User: The target is a thioesterase from Pseudomonadota: MPIRWGDMDAMGHVNNTVYFRYIEQARISWFDEVNAAPDPAGEGPVIVNAHCSFLKQLKYPGDIEVSTLVGPPGRSSFEMTHEIRLVGADGLAGPVVAEGGAKVVWVNFPAEKSVPLPDRIRTLLPAA

The starting minibinder is: QEEKIEEYKNGKWKITMRKEIGGFEFEMIFIFLSKEEAEKNRENAIDIFEEMSEELEKQFKKLQ

All structures and binding effects here are computed predictions, not measurements.

Does the binder gain or lose affinity with Ile29Met, Glu37Thr and Asn44Gln? Its strand residue Ile29 makes backbone hydrogen bonds with target Ala50 and Cys52. On its helix, Glu37 grazes target Asn16 and Gln57, and Asn44 touches Thr17.

Expert: Neither, by prediction, so the starting design remains the template. Met29 keeps the backbone bonds and reaches target His51, Thr37 grazes Asn16, and Gln44 hydrogen-bonds to Asn15 and Thr17. Extra contacts need not improve a design.

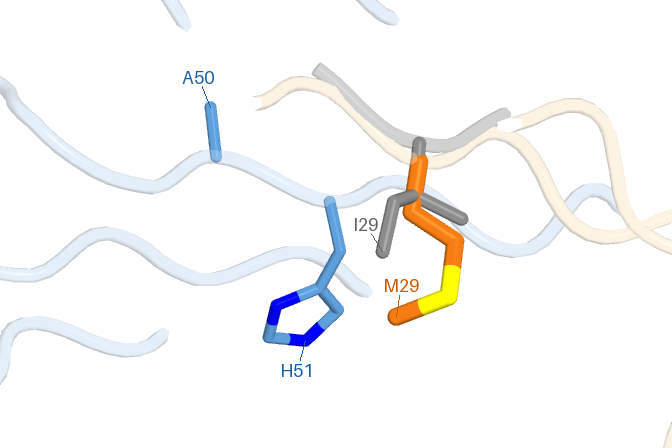
Ile29Met beside target Ala50 and His51, with the old side chain gray, the new one orange and target residues blue. Here and below, any dashes link polar atoms that lie close in one sampled model; only those that persist from model to model count as bonds in the text.

User: Rate Gln59Tyr with Leu63Val. Both original helix residues touch target Phe109, and Leu63 also meets Pro38.

Expert: Neutral, most likely, so the template stays. Tyr59 covers target Pro38, Pro40 and Phe109, while Val63 has no lasting contact. Gain and loss may cancel.

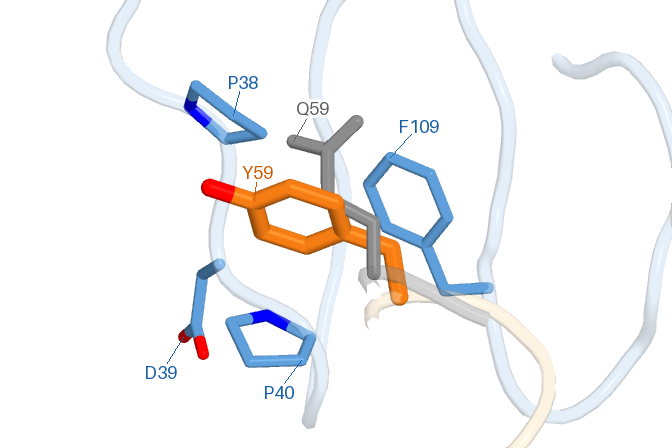
Gln59Tyr beside target Pro38, Pro40 and Phe109.

User: Do Gly22His, Asn44Leu and Phe60Arg weaken the interaction? Loop residue Gly22 brushes target Glu112, Asn44 touches Thr17, and helical Phe60 rests against Phe109 and Glu112.

Expert: Yes, the predicted loss is large, and the binder cannot be placed reliably. Losing a flexible glycine or putting charge beside target Phe109 could contribute, but neither is isolated.

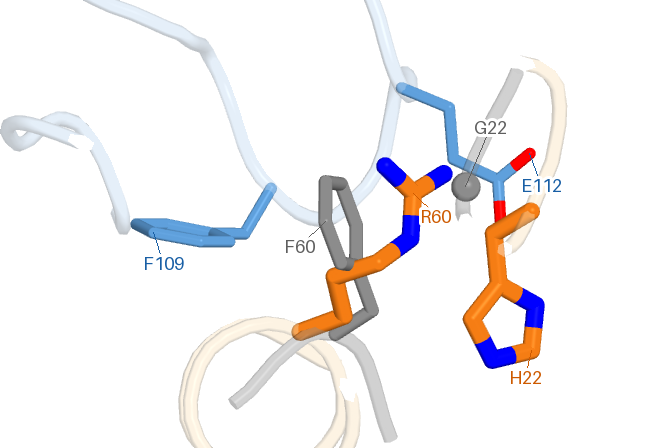
Phe60Arg and Gly22His, laid onto the template's pose, near target Phe109 and Glu112.

User: Is binding stronger or weaker with Met28Tyr and Leu63Gly? Strand residue Met28 touches target Phe20, and Leu63 meets Pro38 and Phe109.

Expert: Stronger, as modelled, and this becomes the template. Tyr28 spans target Phe20 and Ala50, Gly63 only skims Pro40 and Pro110, and binder Asn41 gains a hydrogen bond to target Asn15. An aromatic ring may fill this nonpolar patch better, though either swap could be responsible.

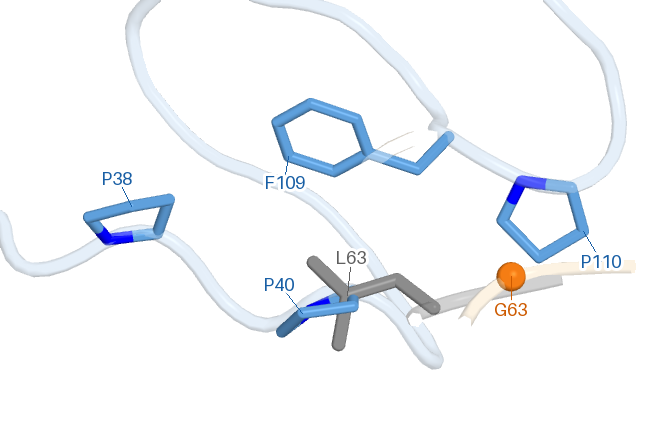
Leu63Gly near target Pro38, Pro40, Phe109 and Pro110.

User: Indicate whether Glu27Asp with Phe60Gln raises, lowers or preserves binding. Glu27's backbone pairs with target Val48 and Ala50, and Phe60 touches Phe109 and Glu112.

Expert: It lowers predicted binding sharply, leaving no dependable placement. Aspartate generally suits strands poorly and glutamine gives up aromatic packing, so either might hurt.

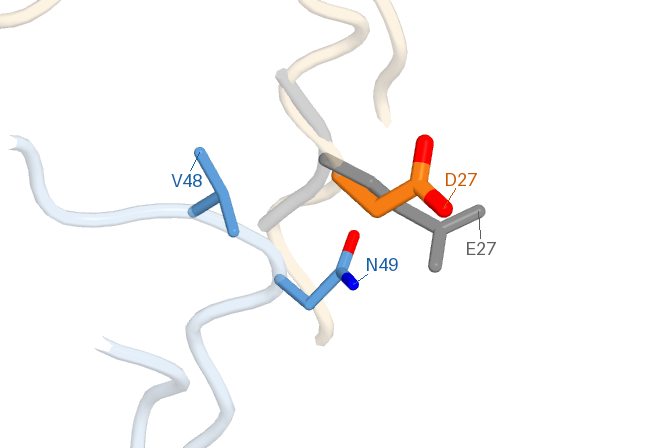
Glu27Asp beside target Val48 and Asn49.

User: I'm worried Glu25Trp, Ile48Tyr and Phe60Met might wreck binding. Should I be? Strand residue Glu25 grazes target Val48, helical Ile48 contacts Thr17, Phe20 and Arg21, and Phe60 meets Phe109 and Glu112.

Expert: Yes, binding is predicted to worsen greatly. Trp25 still only grazes the target, Met60 adds target Val107, and Tyr48 loses Thr17, as do binder Phe30 and Asn41. The bulky tyrosine may unsettle the fit between the helices.

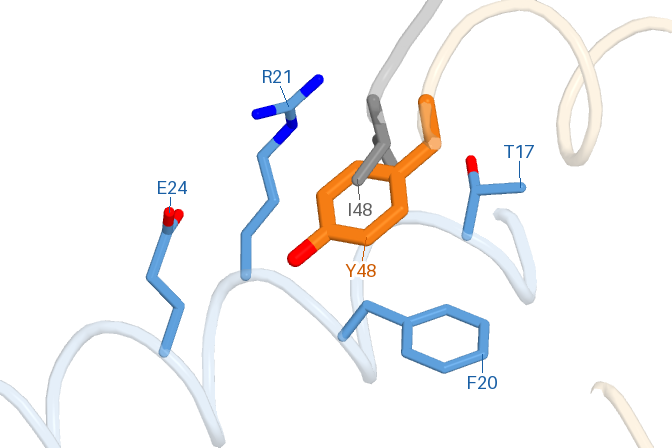
Ile48Tyr beside target Thr17, Phe20, Arg21 and Glu24.

User: Does a design with Asn44Tyr and Ile48Leu gain or lose affinity? Both original residues touch target Thr17, and Ile48 also meets Phe20 and Arg21.

Expert: It loses predicted affinity. Tyr44 keeps target Thr17, but Leu48 holds only Phe20 and Arg21. Isoleucine's branching may fit better, although the tyrosine could also carry a cost.

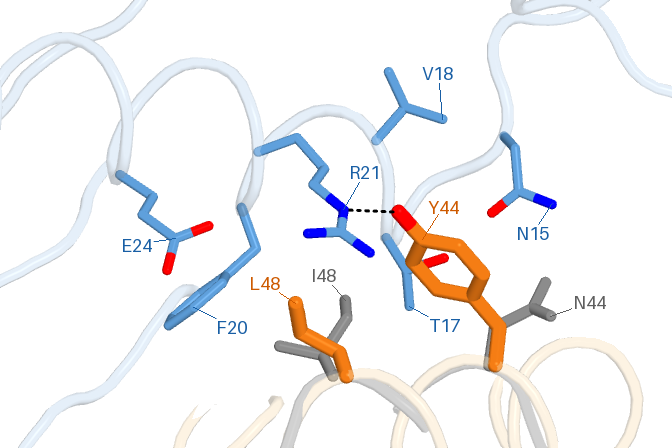
Ile48Leu and Asn44Tyr near target Asn15, Thr17, Phe20 and Arg21.

User: Rate Phe24Thr, Ile31Met and Asn41His. Strand residue Phe24 lies against target Val107, Glu112, Lys113 and Ser114. Ile31 pairs with target Cys52 and Phe54 and touches Ser53, while Asn41 bonds to Asn15 and touches Thr17.

Expert: Very harmful, most likely. Met31 keeps its pairing and adds target His51, and His41 bonds to Asn15 and Asn16, but Thr24 touches only Val48. Vacating the ring's patch plausibly outweighs the additions.

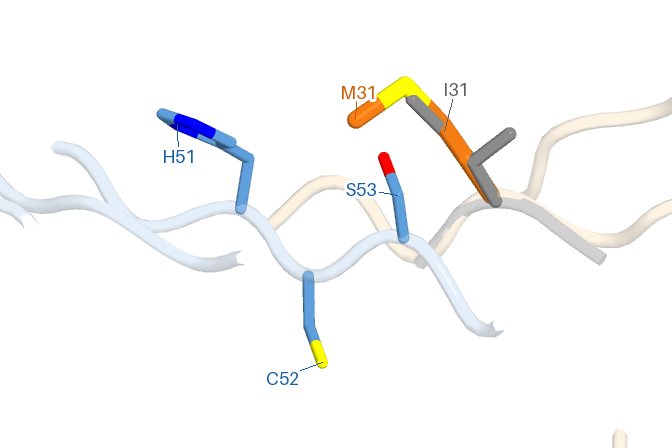
Ile31Met beside target His51, Cys52 and Ser53.

User: Do Phe30Tyr and Ile31Phe weaken the interaction? On the strand, Phe30 contacts target Thr17, Phe20 and Phe54, and Ile31's side chain meets Ser53.

Expert: Yes, the modelled interaction weakens. Phe31 adds target His51, but Tyr30 trades Thr17 and Phe54 for Cys52, and binder Tyr28 loses target Phe20. A hydroxyl at position 30 may disturb this aromatic cluster.

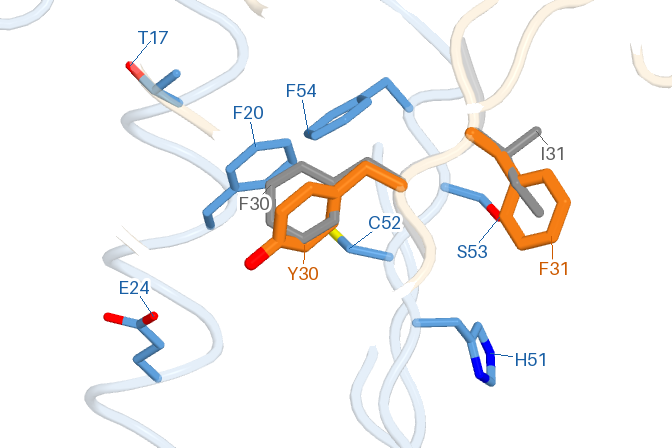
Ile31Phe and Phe30Tyr near target Phe20, His51, Cys52 and Phe54.

User: Stronger or weaker with Tyr28Met and Gln59Ala? Tyr28 touches target Phe20 and Ala50, and Gln59 touches Phe109.

Expert: Weaker, by prediction. Both replacements keep those partners, yet binder Phe26, Phe30 and Asn41 lose the contacts that appear when Tyr28 and Gly63 come in. That suggests the tyrosine helps seat the surrounding interface, though Gln59Ala may matter too.

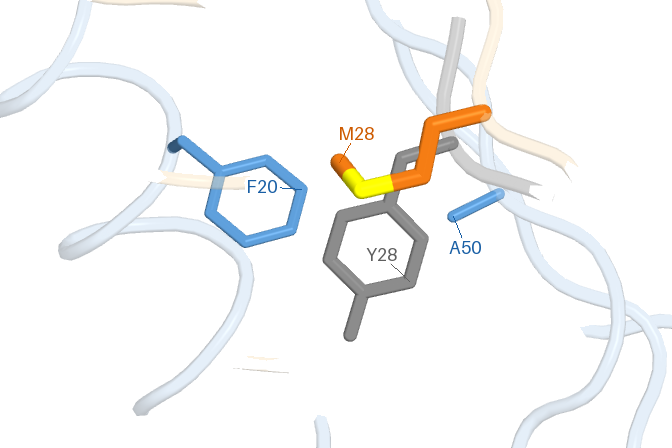
Tyr28Met beside target Phe20 and Ala50.

User: Does Phe24Val with Leu33Met raise, lower or preserve binding? Phe24 covers target Val107 and Glu112 through Ser114, and loop residue Leu33 touches Leu55.

Expert: It lowers computed binding. Met33 retains target Leu55, while Val24 meets only Val48. Valine seems too short to reach the ring's patch.

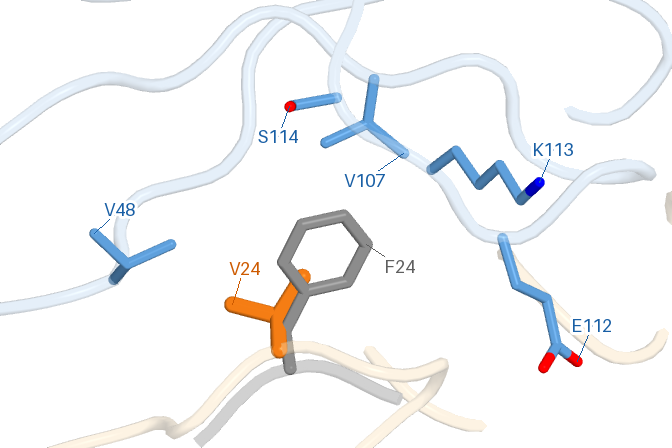
Phe24Val near target Val48, Val107 and Glu112 through Ser114.

User: Should I worry about Leu33Trp, Lys40Ile and Asn41Leu? Leu33 touches target Leu55, helical Lys40 forms a salt bridge with Asp9, and Asn41 bonds to Asn15.

Expert: Yes, binding is predicted to worsen greatly. Trp33 shifts to target Phe54 and Gln57, Ile40 loses the bridge, and Leu41 touches Asn15 without bonding. Binder Ile31 also loses its backbone bond to target Cys52. Nonpolar side chains probably suit the polar patch poorly, and tryptophan may strain the pairing.

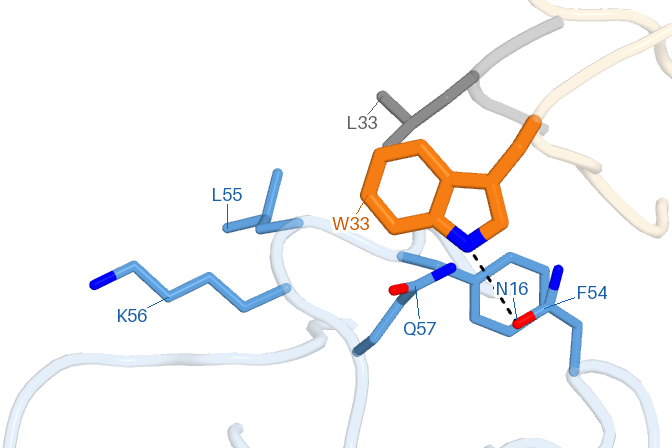
Leu33Trp near target Phe54, Leu55 and Gln57.

User: Is affinity gained or lost with Phe24Leu and Ile48Leu? Phe24 occupies the target's Val107 patch, and Ile48 contacts Thr17, Phe20 and Arg21.

Expert: It is predicted to be lost. Leu24 leaves that patch for target Val46, and Leu48 again misses Thr17. Hydrophobicity alone seems insufficient without a matching shape.

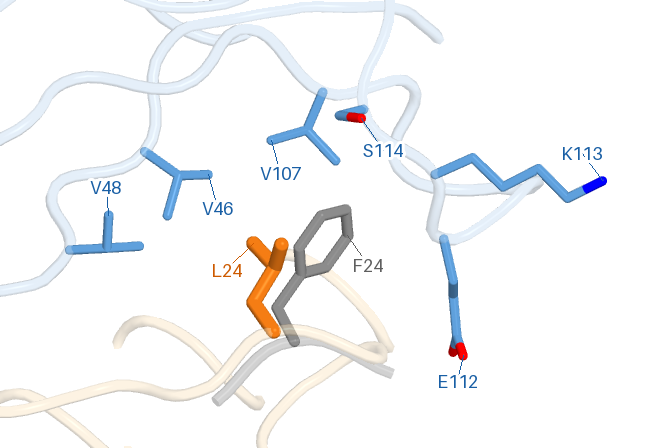
Phe24Leu near target Val46, Val107 and Glu112 through Ser114.

User: Rate Phe26Ile with Met52Arg. Strand residue Phe26 touches target Val46, Ile47 and Val48, while helical Met52 has no lasting contact in this template.

Expert: Beneficial, most likely, and both swaps enter the template. Ile26 keeps only target Val48, Arg52 forms a salt bridge with Glu24 despite the target's positive Arg21 nearby, and binder Glu27 bonds to target Asn49. The new charge pair may explain the gain, though isoleucine's liking for strands could help.

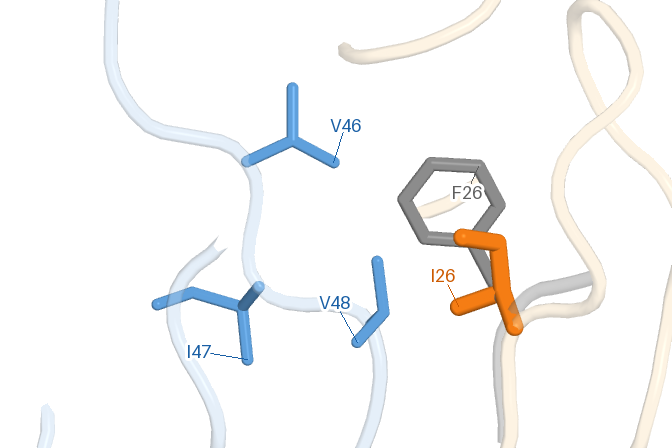
Phe26Ile beside target Val46, Ile47 and Val48.

User: Do Ile29Trp, Phe30Met and Leu33Gln weaken the interaction? Ile29 pairs with target Ala50 and Cys52, Phe30 contacts Thr17, Phe20 and Phe54, and Leu33 touches Leu55.

Expert: No, the modelled interaction tightens, and this becomes the template. Trp29 keeps its pairing and lies across target Asn49 and His51, Met30 retains Phe20 and Phe54, and Gln33 hydrogen-bonds to Phe54's backbone. Broader coverage and a polar anchor may together reinforce the paired strands.

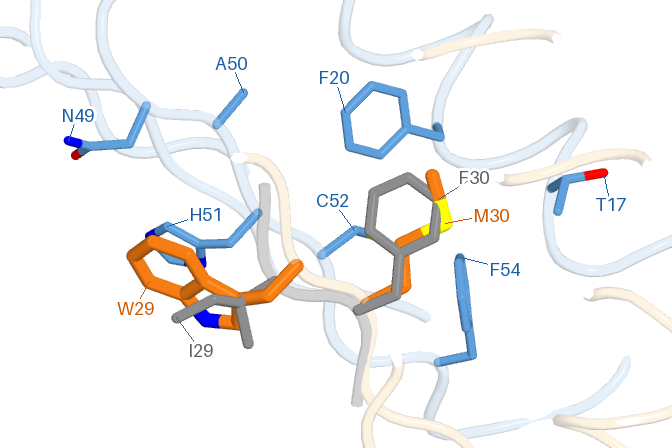
Phe30Met and Ile29Trp near target Phe20, Asn49, His51 and Phe54.

User: Stronger or weaker with Asn41Asp and Phe60Met? Asn41 bonds to target Asn15 and touches Thr17, and Phe60 now meets Val107, Phe109 and Glu112.

Expert: Neither; predicted binding is about equal, so the template stays. Asp41 bonds to target Asn15 and Asn16 but sits near the negative Asp9, which may offset any benefit. Met60 keeps only target Phe109. Its apparent tolerance hints that the earlier loss involving Phe60Met owes more to Glu25Trp or Ile48Tyr.

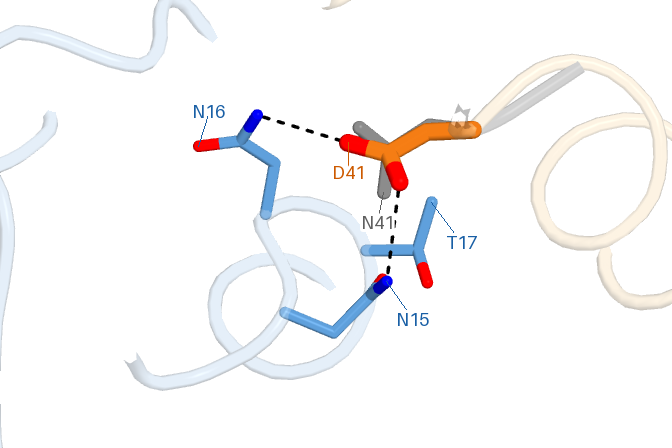
Asn41Asp beside target Asn15, Asn16 and Thr17.

User: Which design is best overall?

Expert: The template carrying Phe26Ile, Met28Tyr, Ile29Trp, Phe30Met, Leu33Gln, Met52Arg and Leu63Gly. It is predicted to bind far better than the start, with a confidently modelled interface: QEEKIEEYKNGKWKITMRKEIGGFEIEYWMIFQSKEEAEKNRENAIDIFEERSEELEKQFKKGQ

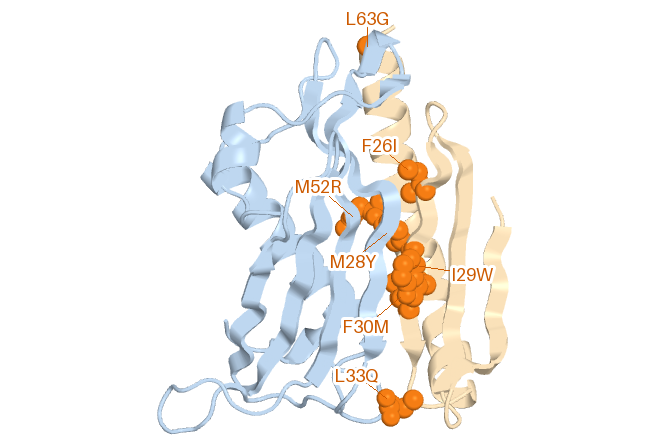
The final complex, with the target pale blue, the binder pale orange and side chains changed from the start as orange spheres.

User: What does this target want from a binder?

Expert: The predictions favor a strand whose positions 27, 29 and 31 pair with the target's backbone from Val48 to Phe54. Along it, they favor phenylalanine at 24 for the target's Val107 patch, tyrosine at 28 and a nonpolar residue at 30 against target Phe20. Tryptophan at 29 and glutamine at 33 succeed as part of a combination.

On the binder's helix, the favored design has Lys40, Glu51 and Arg52 opposite target Asp9, Arg21 and Glu24, respectively. It also has a hydrogen-bonding side chain at 41, isoleucine at 48 and a hydrophobic residue at 60.

The predictions discourage smaller residues at 24, aspartate at 27, tyrosine at 30, nonpolar residues at 40 and 41, leucine or tyrosine at 48, and arginine or glutamine at 60. Each preference is inferred from combined swaps.